Fitting a minibinder to a rubrerythrin domain

A helical surface that mixes oily and charged side chains poses an awkward chemical problem: a partner must cover the oily ones without stranding the charges away from water. Such was the site on our target, a rubrerythrin diiron-binding domain-containing protein from Thermotoga. All the complexes here were modelled, so structures and binding outcomes alike are predictions, not measurements.

The target sequence was: MSMFSAKELLNIAVRVEKEGEEFYRKIAERFTQPDIKEFFSYMSRQEAEHARTFEKIGEEVGAKEETYLDMEDTEEYLKSFVEGKFFPSPEVMERYLKEKSVEEAIDFSISVEKETIIFYYEILELLKNEKARSLVKGIIEQEKQHVVKLLRIKGMIT

The starting binder, a 90-residue miniprotein, was: NNFTEEFGKLVEEKLEELREEYKEEGFDLNEAELNMYVDVYELVDRAIEVFKDDLDDLEEAVRVLVIIYAESDEEIKELMKKVEELKKEQ

Backbone model:
């Protein structure tokens, strides 16, 4: 596992976003307060849109993009995205949510959002297609706003 | 009444209005992109009309709207104060 193409990293981004969609949907289902439920339902739909956008980018980039990321020169945290270990399994996630407060779920969400921002900047470094770059930049800005919104709701429930 | 149904309709209607406006200008925006253009003051004015008969539901709706759509803490304070003042007038 030493080299990844931009297309391979985009496929990983699609997976990360789909797992995020499910994670936020489960938070929305776990808690009964209407404002918490609606907020995390919103977050879930945002992640679903991002997954579709990454799929579209991956189709446009194609196999011809020859730029590669060397994982031996990459920080250890990127390996969690590549190896699929960043999000817990569905069974572990359900146990996690049963044992955690809303505030703890929010704190985990903030950590996840920050890590995905770093990963998406790595994808951006590899992309040459200007339309694809513009779409990834837009997603990065939306993920930054997700951190702001998570901090807002944390402040309102405490 | 059904908070989730009314809140969802409120937001969906605004997003569809924005989608049509941008489509006429040549942009086919997805929901994540459209949400960046929502005016929180406009949505709160609509929420006041939708939830006029249940001011606790109004307060919950506005709380979610400002979390998602406000651009600053000052906008949040202003809009939450507006709801508080409406509740005092009832």
């Amino acid at each position: 596992m030493s080299m990844f193409s931009a297309k391979e990293l985009l496929n990983i981004a699609v997976r990360v976003e789909k797992e995020g969609e499910e994670f936020y949907r489960k938070i929305a289902e776990r808690f009964t307060q209407p404002d918490i439920k609606e907020f995390f339902s919103y977050m879930s739909r945002q992640e679903a849109e991002h997954a579709r956008t990454f799929e579209k980018i991956g189709e446009e980039v194609g196999a011809k993009e020859e730029t590669y990321l060397d994982m031996e020169d990459t920080e250890e945290y990127l390996k969690s995205f590549v190896e699929g270990k960043f999000f817990p399994s569905p069974e572990v996630m359900e146990r996690y949510l049963k044992e955690k407060s809303v505030e703890e779920a929010i704190d985990f969400s903030i950590s996840v959002e920050k890590e995905t921002i770093i990963f998406y900047y790595e994808i951006l470094e590899l992309l040459k297609n200007e339309k694809a770059r513009s779409l990834v930049k837009g997603i990065i800005e939306q993920e930054k706003q997700h951190v702001v919104k998570l901090l807002r709701i944390k402040g309102m429930i405490t | 009444n059904n908070f989730t149904e009314e809140f969802g309709k409120l937001v969906e209607e605004k997003l569809e209005e924005l989608r049509e406006e941008y489509k006429e200008e040549g942009f086919d925006l997805n929901e994540a992109e459209l949400n960046m253009y929502v005016d929180v003051y406009e949505l709160v004015d609509r929420a006041i009309e939708v939830f006029k008969d249940d001011l606790d539901d109004l307060e919950e709706a506005v709380r979610v709207l400002v979390i998602i759509y406000a651009e600053s803490d000052e906008e949040i304070k202003e809009l939450m104060k507006k709801v508080e003042e409406l509740k005092k007038e009832q």

The binder met the target mainly through its first, second and fourth helices. Each candidate was built on the best design so far, the incumbent, and compared with it.

We began with E31Y and I68W, a variant predicted to associate with the target far less readily than the starting design. Binder E31 had formed a salt bridge with target R45, while I68, on the fourth helix, had rested against target F39 and Y42. The candidate had no reliable bound arrangement. Losing the charge pair or crowding the aromatic rings could each have been responsible.

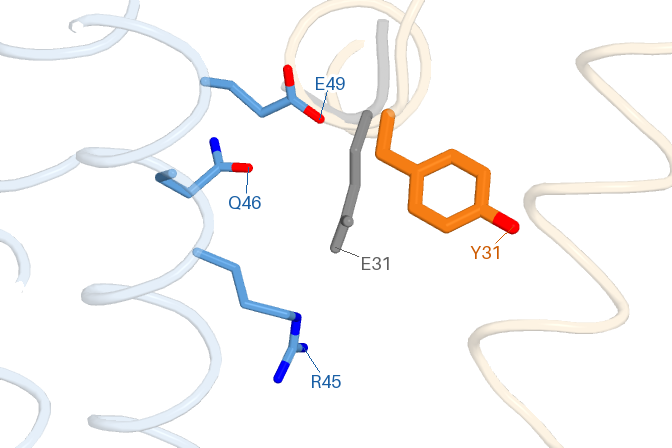
E31Y near target R45, Q46 and E49, with the variant overlaid on the earlier design's pose; in close-ups the old side chain is gray, the new one orange and target residues blue. Here and below, any dashes link polar atoms that lie close in one sampled model; some don't hold up in repeat predictions, and the text doesn't count them.

V66I was predicted to hinder binding severely. The valine, also on the fourth helix, had only grazed target R152 and M156, yet with isoleucine the binder could not be placed with confidence. Those faint contacts did not explain so large an effect.

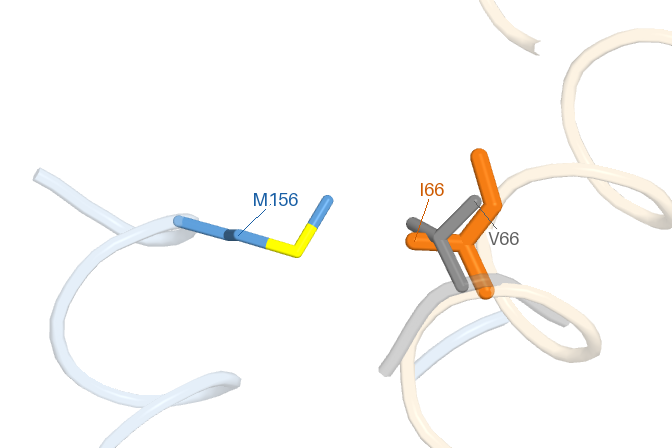
V66I beside target M156.

With N35F and E60M in place, the target was predicted to be engaged better, and this candidate became the incumbent. On the binder's second helix, position 35 traded a hydrogen bond to target Q46 for glancing contact with Y42 and Q46. On the fourth, M60 kept the packing against target P34 and added D35. Removing a negative charge near that aspartate may have helped, but the substitutions were not separated.

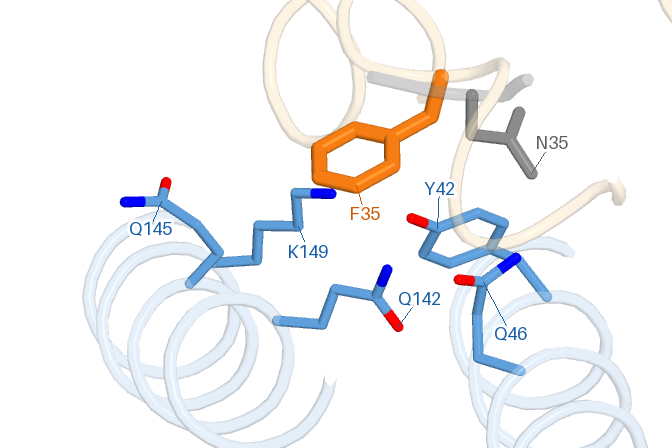
N35F among target Y42, Q46, Q142, Q145 and K149.

After T4H and I68M, the modelled interface was plausibly far less stable. Binder T4, on the first helix, had lightly touched target E38, and I68 had sat against F39 and Y42. No trustworthy pose emerged. Flexible methionine might have been a poor stand-in for branched isoleucine, though the histidine could equally have been at fault.

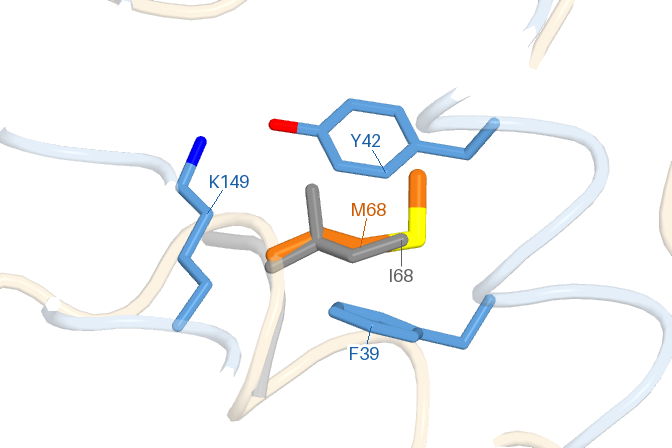
I68M beside target F39, Y42 and K149.

With I76N, the binder might well hold the target less avidly, according to the prediction. The isoleucine, on the fifth helix, had packed against target R152, whereas asparagine made no lasting contact. Arginine has a hydrocarbon stem beneath its charged tip, which probably suited a nonpolar neighbour.

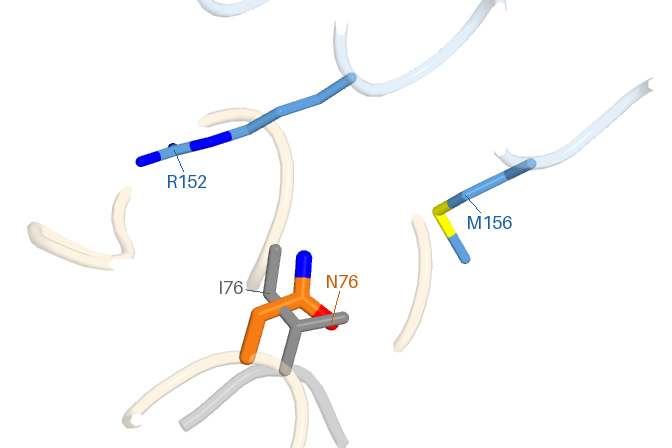
I76N near target R152 and M156.

The G8N variant was predicted to associate about as readily as the incumbent and was not kept. The glycine, on the first helix, had no consistent target contact, and asparagine merely brushed target E38, apparently too lightly to matter.

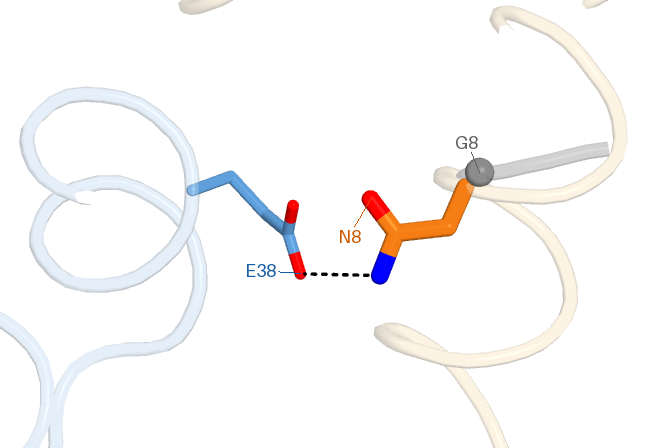
G8N near target E38.

M60N was predicted to help binding and was carried forward. Methionine had packed against target P34 and D35, while asparagine scarcely reached them. So more contact was not automatically better. A short, neutral, polar side chain may have been easier to accommodate beside the aspartate.

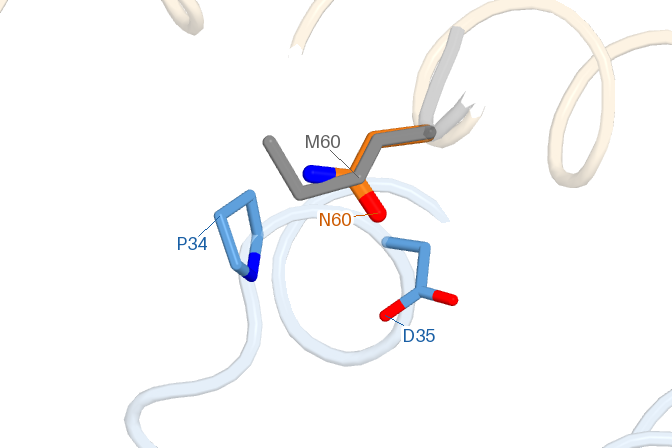
M60N beside target P34 and D35.

With I68E in place, the target was engaged far worse in the prediction. Glutamate still touched target Y42, and its backbone hydrogen-bonded to K149, but the packing against F39 disappeared. Elsewhere, binder T4 lost its hydrogen bond to target E38. The likely trouble was a carboxylate, costly to strip of water, sitting where the aromatic rings had been covered by hydrocarbon.

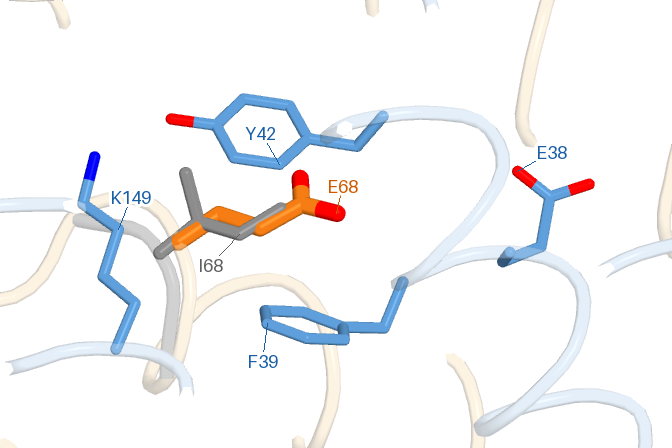
I68E among target E38, F39, Y42 and K149.

A32G with I67L gave a modelled interface that was plausibly less stable. On the second helix, position 32 stopped packing against target E49, and its backbone hydrogen bond moved from Q142 to Q46. On the fourth, leucine kept isoleucine's contacts with target F39, R152, I153 and M156, but lost K149 and the backbone hydrogen bond to R152. Binder R63 gained packing against target D35, evidently too little to compensate. Either substitution could have loosened the fit.

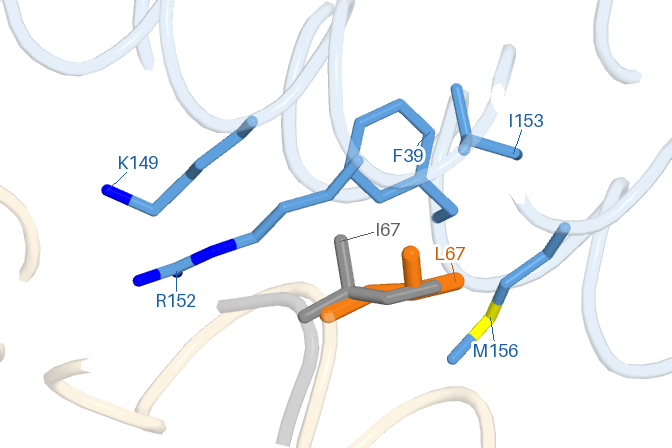
I67L among target F39, K149, R152, I153 and M156.

With I68F and S72D, the binder was expected to hold the target far less avidly. I68 had lain against target F39 and Y42, and S72, in a binder loop, had just grazed R152. The new complex had no dependable pose. A rigid ring may have been too bulky at 68, although the aspartate's share was unknown.

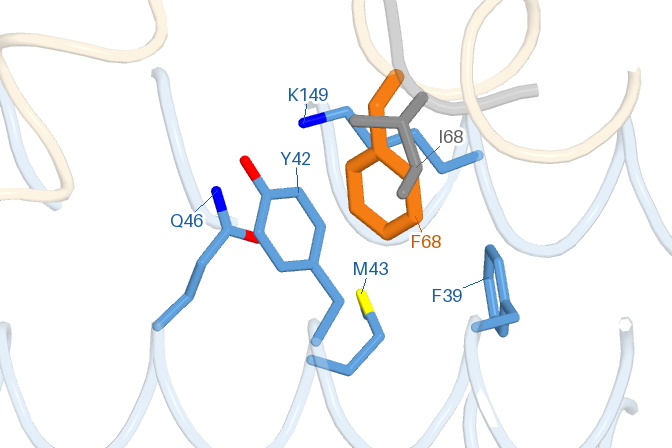
I68F among target F39, Y42, M43, Q46 and K149.

The M36E variant was predicted to associate about as readily as the incumbent, which stayed. Neither methionine nor glutamate at this second-helix position made steady contact with the target, consistent with the indifference to a new charge.

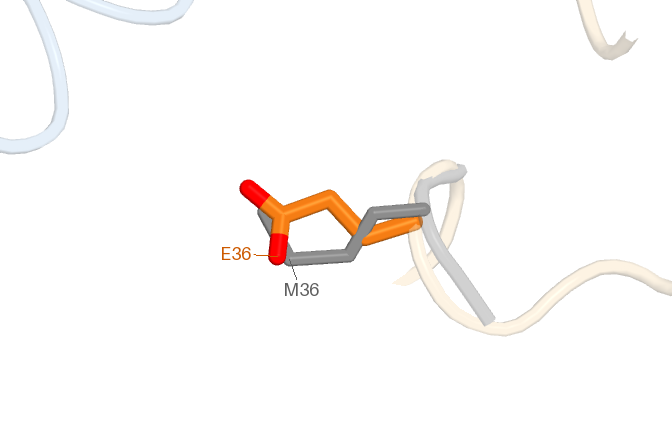
M36E, with no target residue close enough to be drawn.

Together, N60K and E71D were predicted to hinder binding greatly. Lysine packed against target P34 and D35, which asparagine had only skimmed, but showed no salt bridge. In the loop, binder position 71 stayed in faint contact with target R152. These contacts did not account for the drop, and neither substitution could be singled out.

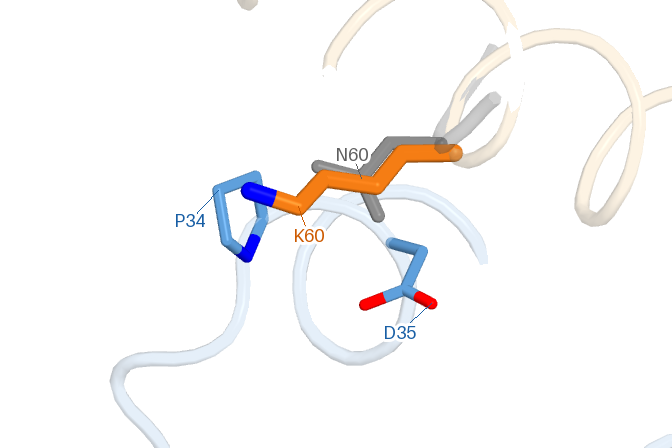
N60K beside target P34 and D35.

With F35N and M36E in place, the target was predicted to be engaged better, making this the new incumbent. Phenylalanine had hardly touched target Y42, whereas the restored asparagine packed against it and hydrogen-bonded to both Y42 and Q46. Binder E31 also gained a hydrogen bond to Q46, while E36 made no steady contact. Since M36E alone had been neutral, the gain probably came from the asparagine, whose amide can both donate and accept hydrogen bonds. That also suggested the earlier paired gain had come from position 60.

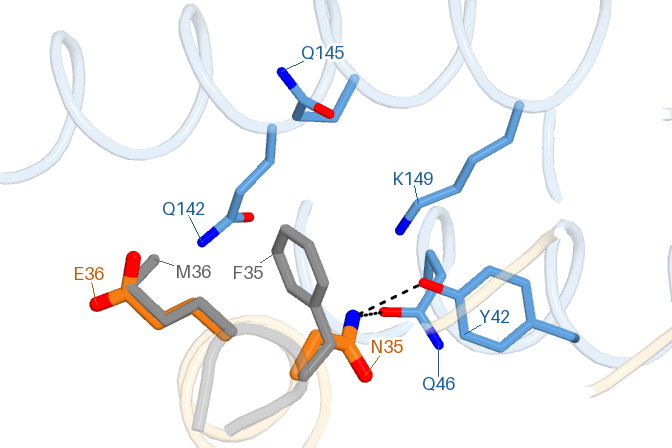
F35N and M36E, with target Y42, Q46, Q142, Q145 and K149.

After T4G and A70I, the modelled interface was plausibly much less stable. Without threonine's hydroxyl, binder position 4 lost its hydrogen bond to target E38. Loop position 70 kept its backbone bond to target R152, which gained another from binder E71 and a salt bridge with D73. But binder E31 lost its bond to Q46, and A32 let go of E49 and Q142. The binder seemed to have shifted toward R152 at the second helix's expense, through either substitution or both.

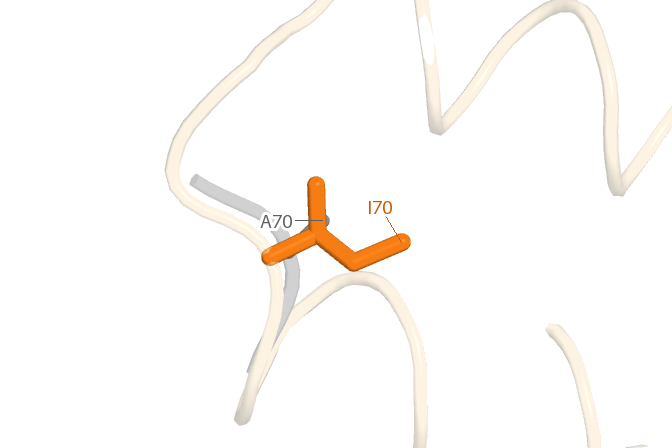
A70I, with no target residue close enough to be drawn.

With I68V, the binder was expected to hold the target much as before, so isoleucine stayed. Valine preserved the packing against target F39 and Y42 and the backbone hydrogen bond to K149. A slightly smaller branched hydrocarbon apparently did the same job.

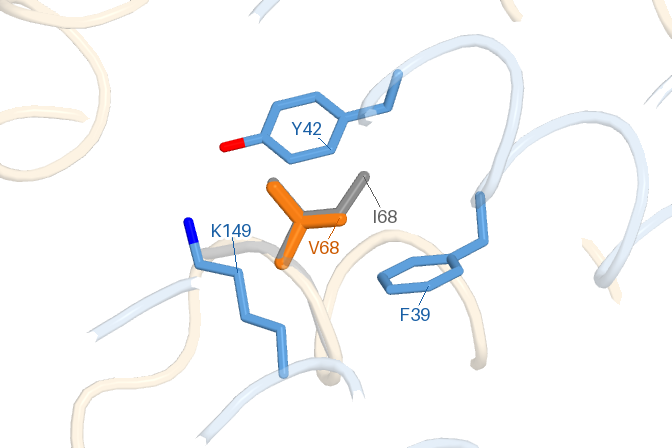
I68V beside target F39, Y42 and K149.

The variant with I67V and I68Y was predicted to associate far less readily than the incumbent. V67 no longer reached target M156, although binder M80 now did. Y68 packed against target F39 and Y42 and hydrogen-bonded to the backbone of E38 and F39, but its own backbone bond to K149 was gone. Binder T4 lost its bond to target E38, and E31 lost its bond to Q46 and its packing against E49. The larger ring may have displaced the binder, though the shorter valine could have contributed.

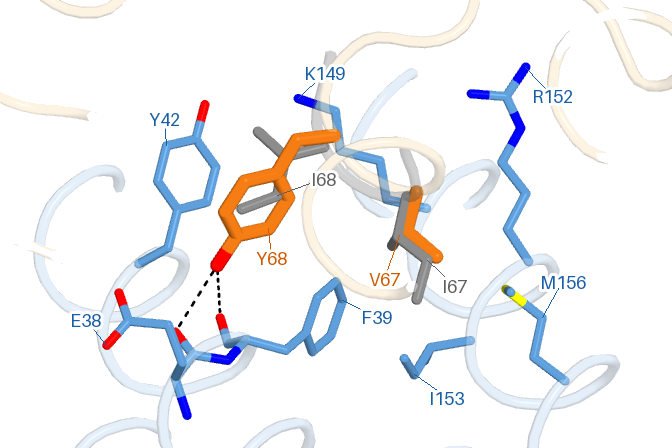
I67V and I68Y among target E38, F39, Y42, K149, R152, I153 and M156.

The best design overall was therefore the one produced by F35N and M36E. It differed from the start only by E60N and M36E, yet was predicted to bind far better, with a confidently modelled interface.

Its sequence was: NNFTEEFGKLVEEKLEELREEYKEEGFDLNEAELNEYVDVYELVDRAIEVFKDDLDDLENAVRVLVIIYAESDEEIKELMKKVEELKKEQ

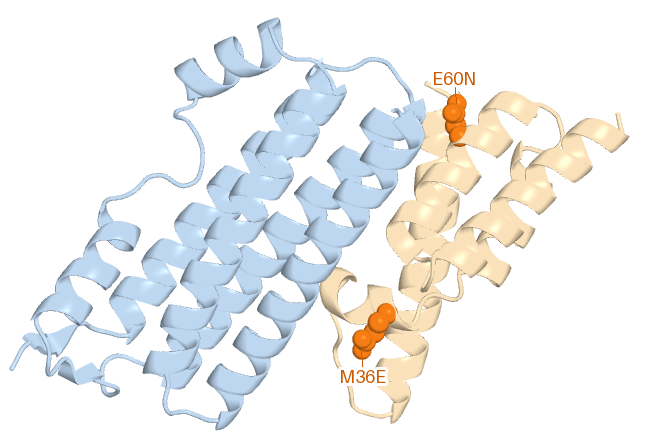
The whole final complex, with the target pale blue, the binder pale orange and side chains that differ from the start as orange spheres.

So what did this target want? The predictions favored compact, branched hydrocarbons at the centre: binder I67 against target F39, K149, R152, I153 and M156, and isoleucine or valine at 68 against F39 and Y42. They also favored keeping V66 and a nonpolar I76 beside target R152.

Around that centre, the favored design used well-matched polar groups: binder N35 bonded to target Y42 and Q46, T4 to E38 and N30 to T53, with salt bridges from E31 to R45 and from R63 to D35. Binder F3, F7, A32 and V64 added packing, and the backbone at A70 held target R152. At 60, beside target D35, the predictions favored short, neutral asparagine, while positions 8 and 36 tolerated the changes tried.

They argued against glutamate at 68 and, less certainly because those substitutions came in pairs, against aromatics or methionine there. They also cautioned against gaining contacts at one edge of the site while giving up the hydrogen bonds at another.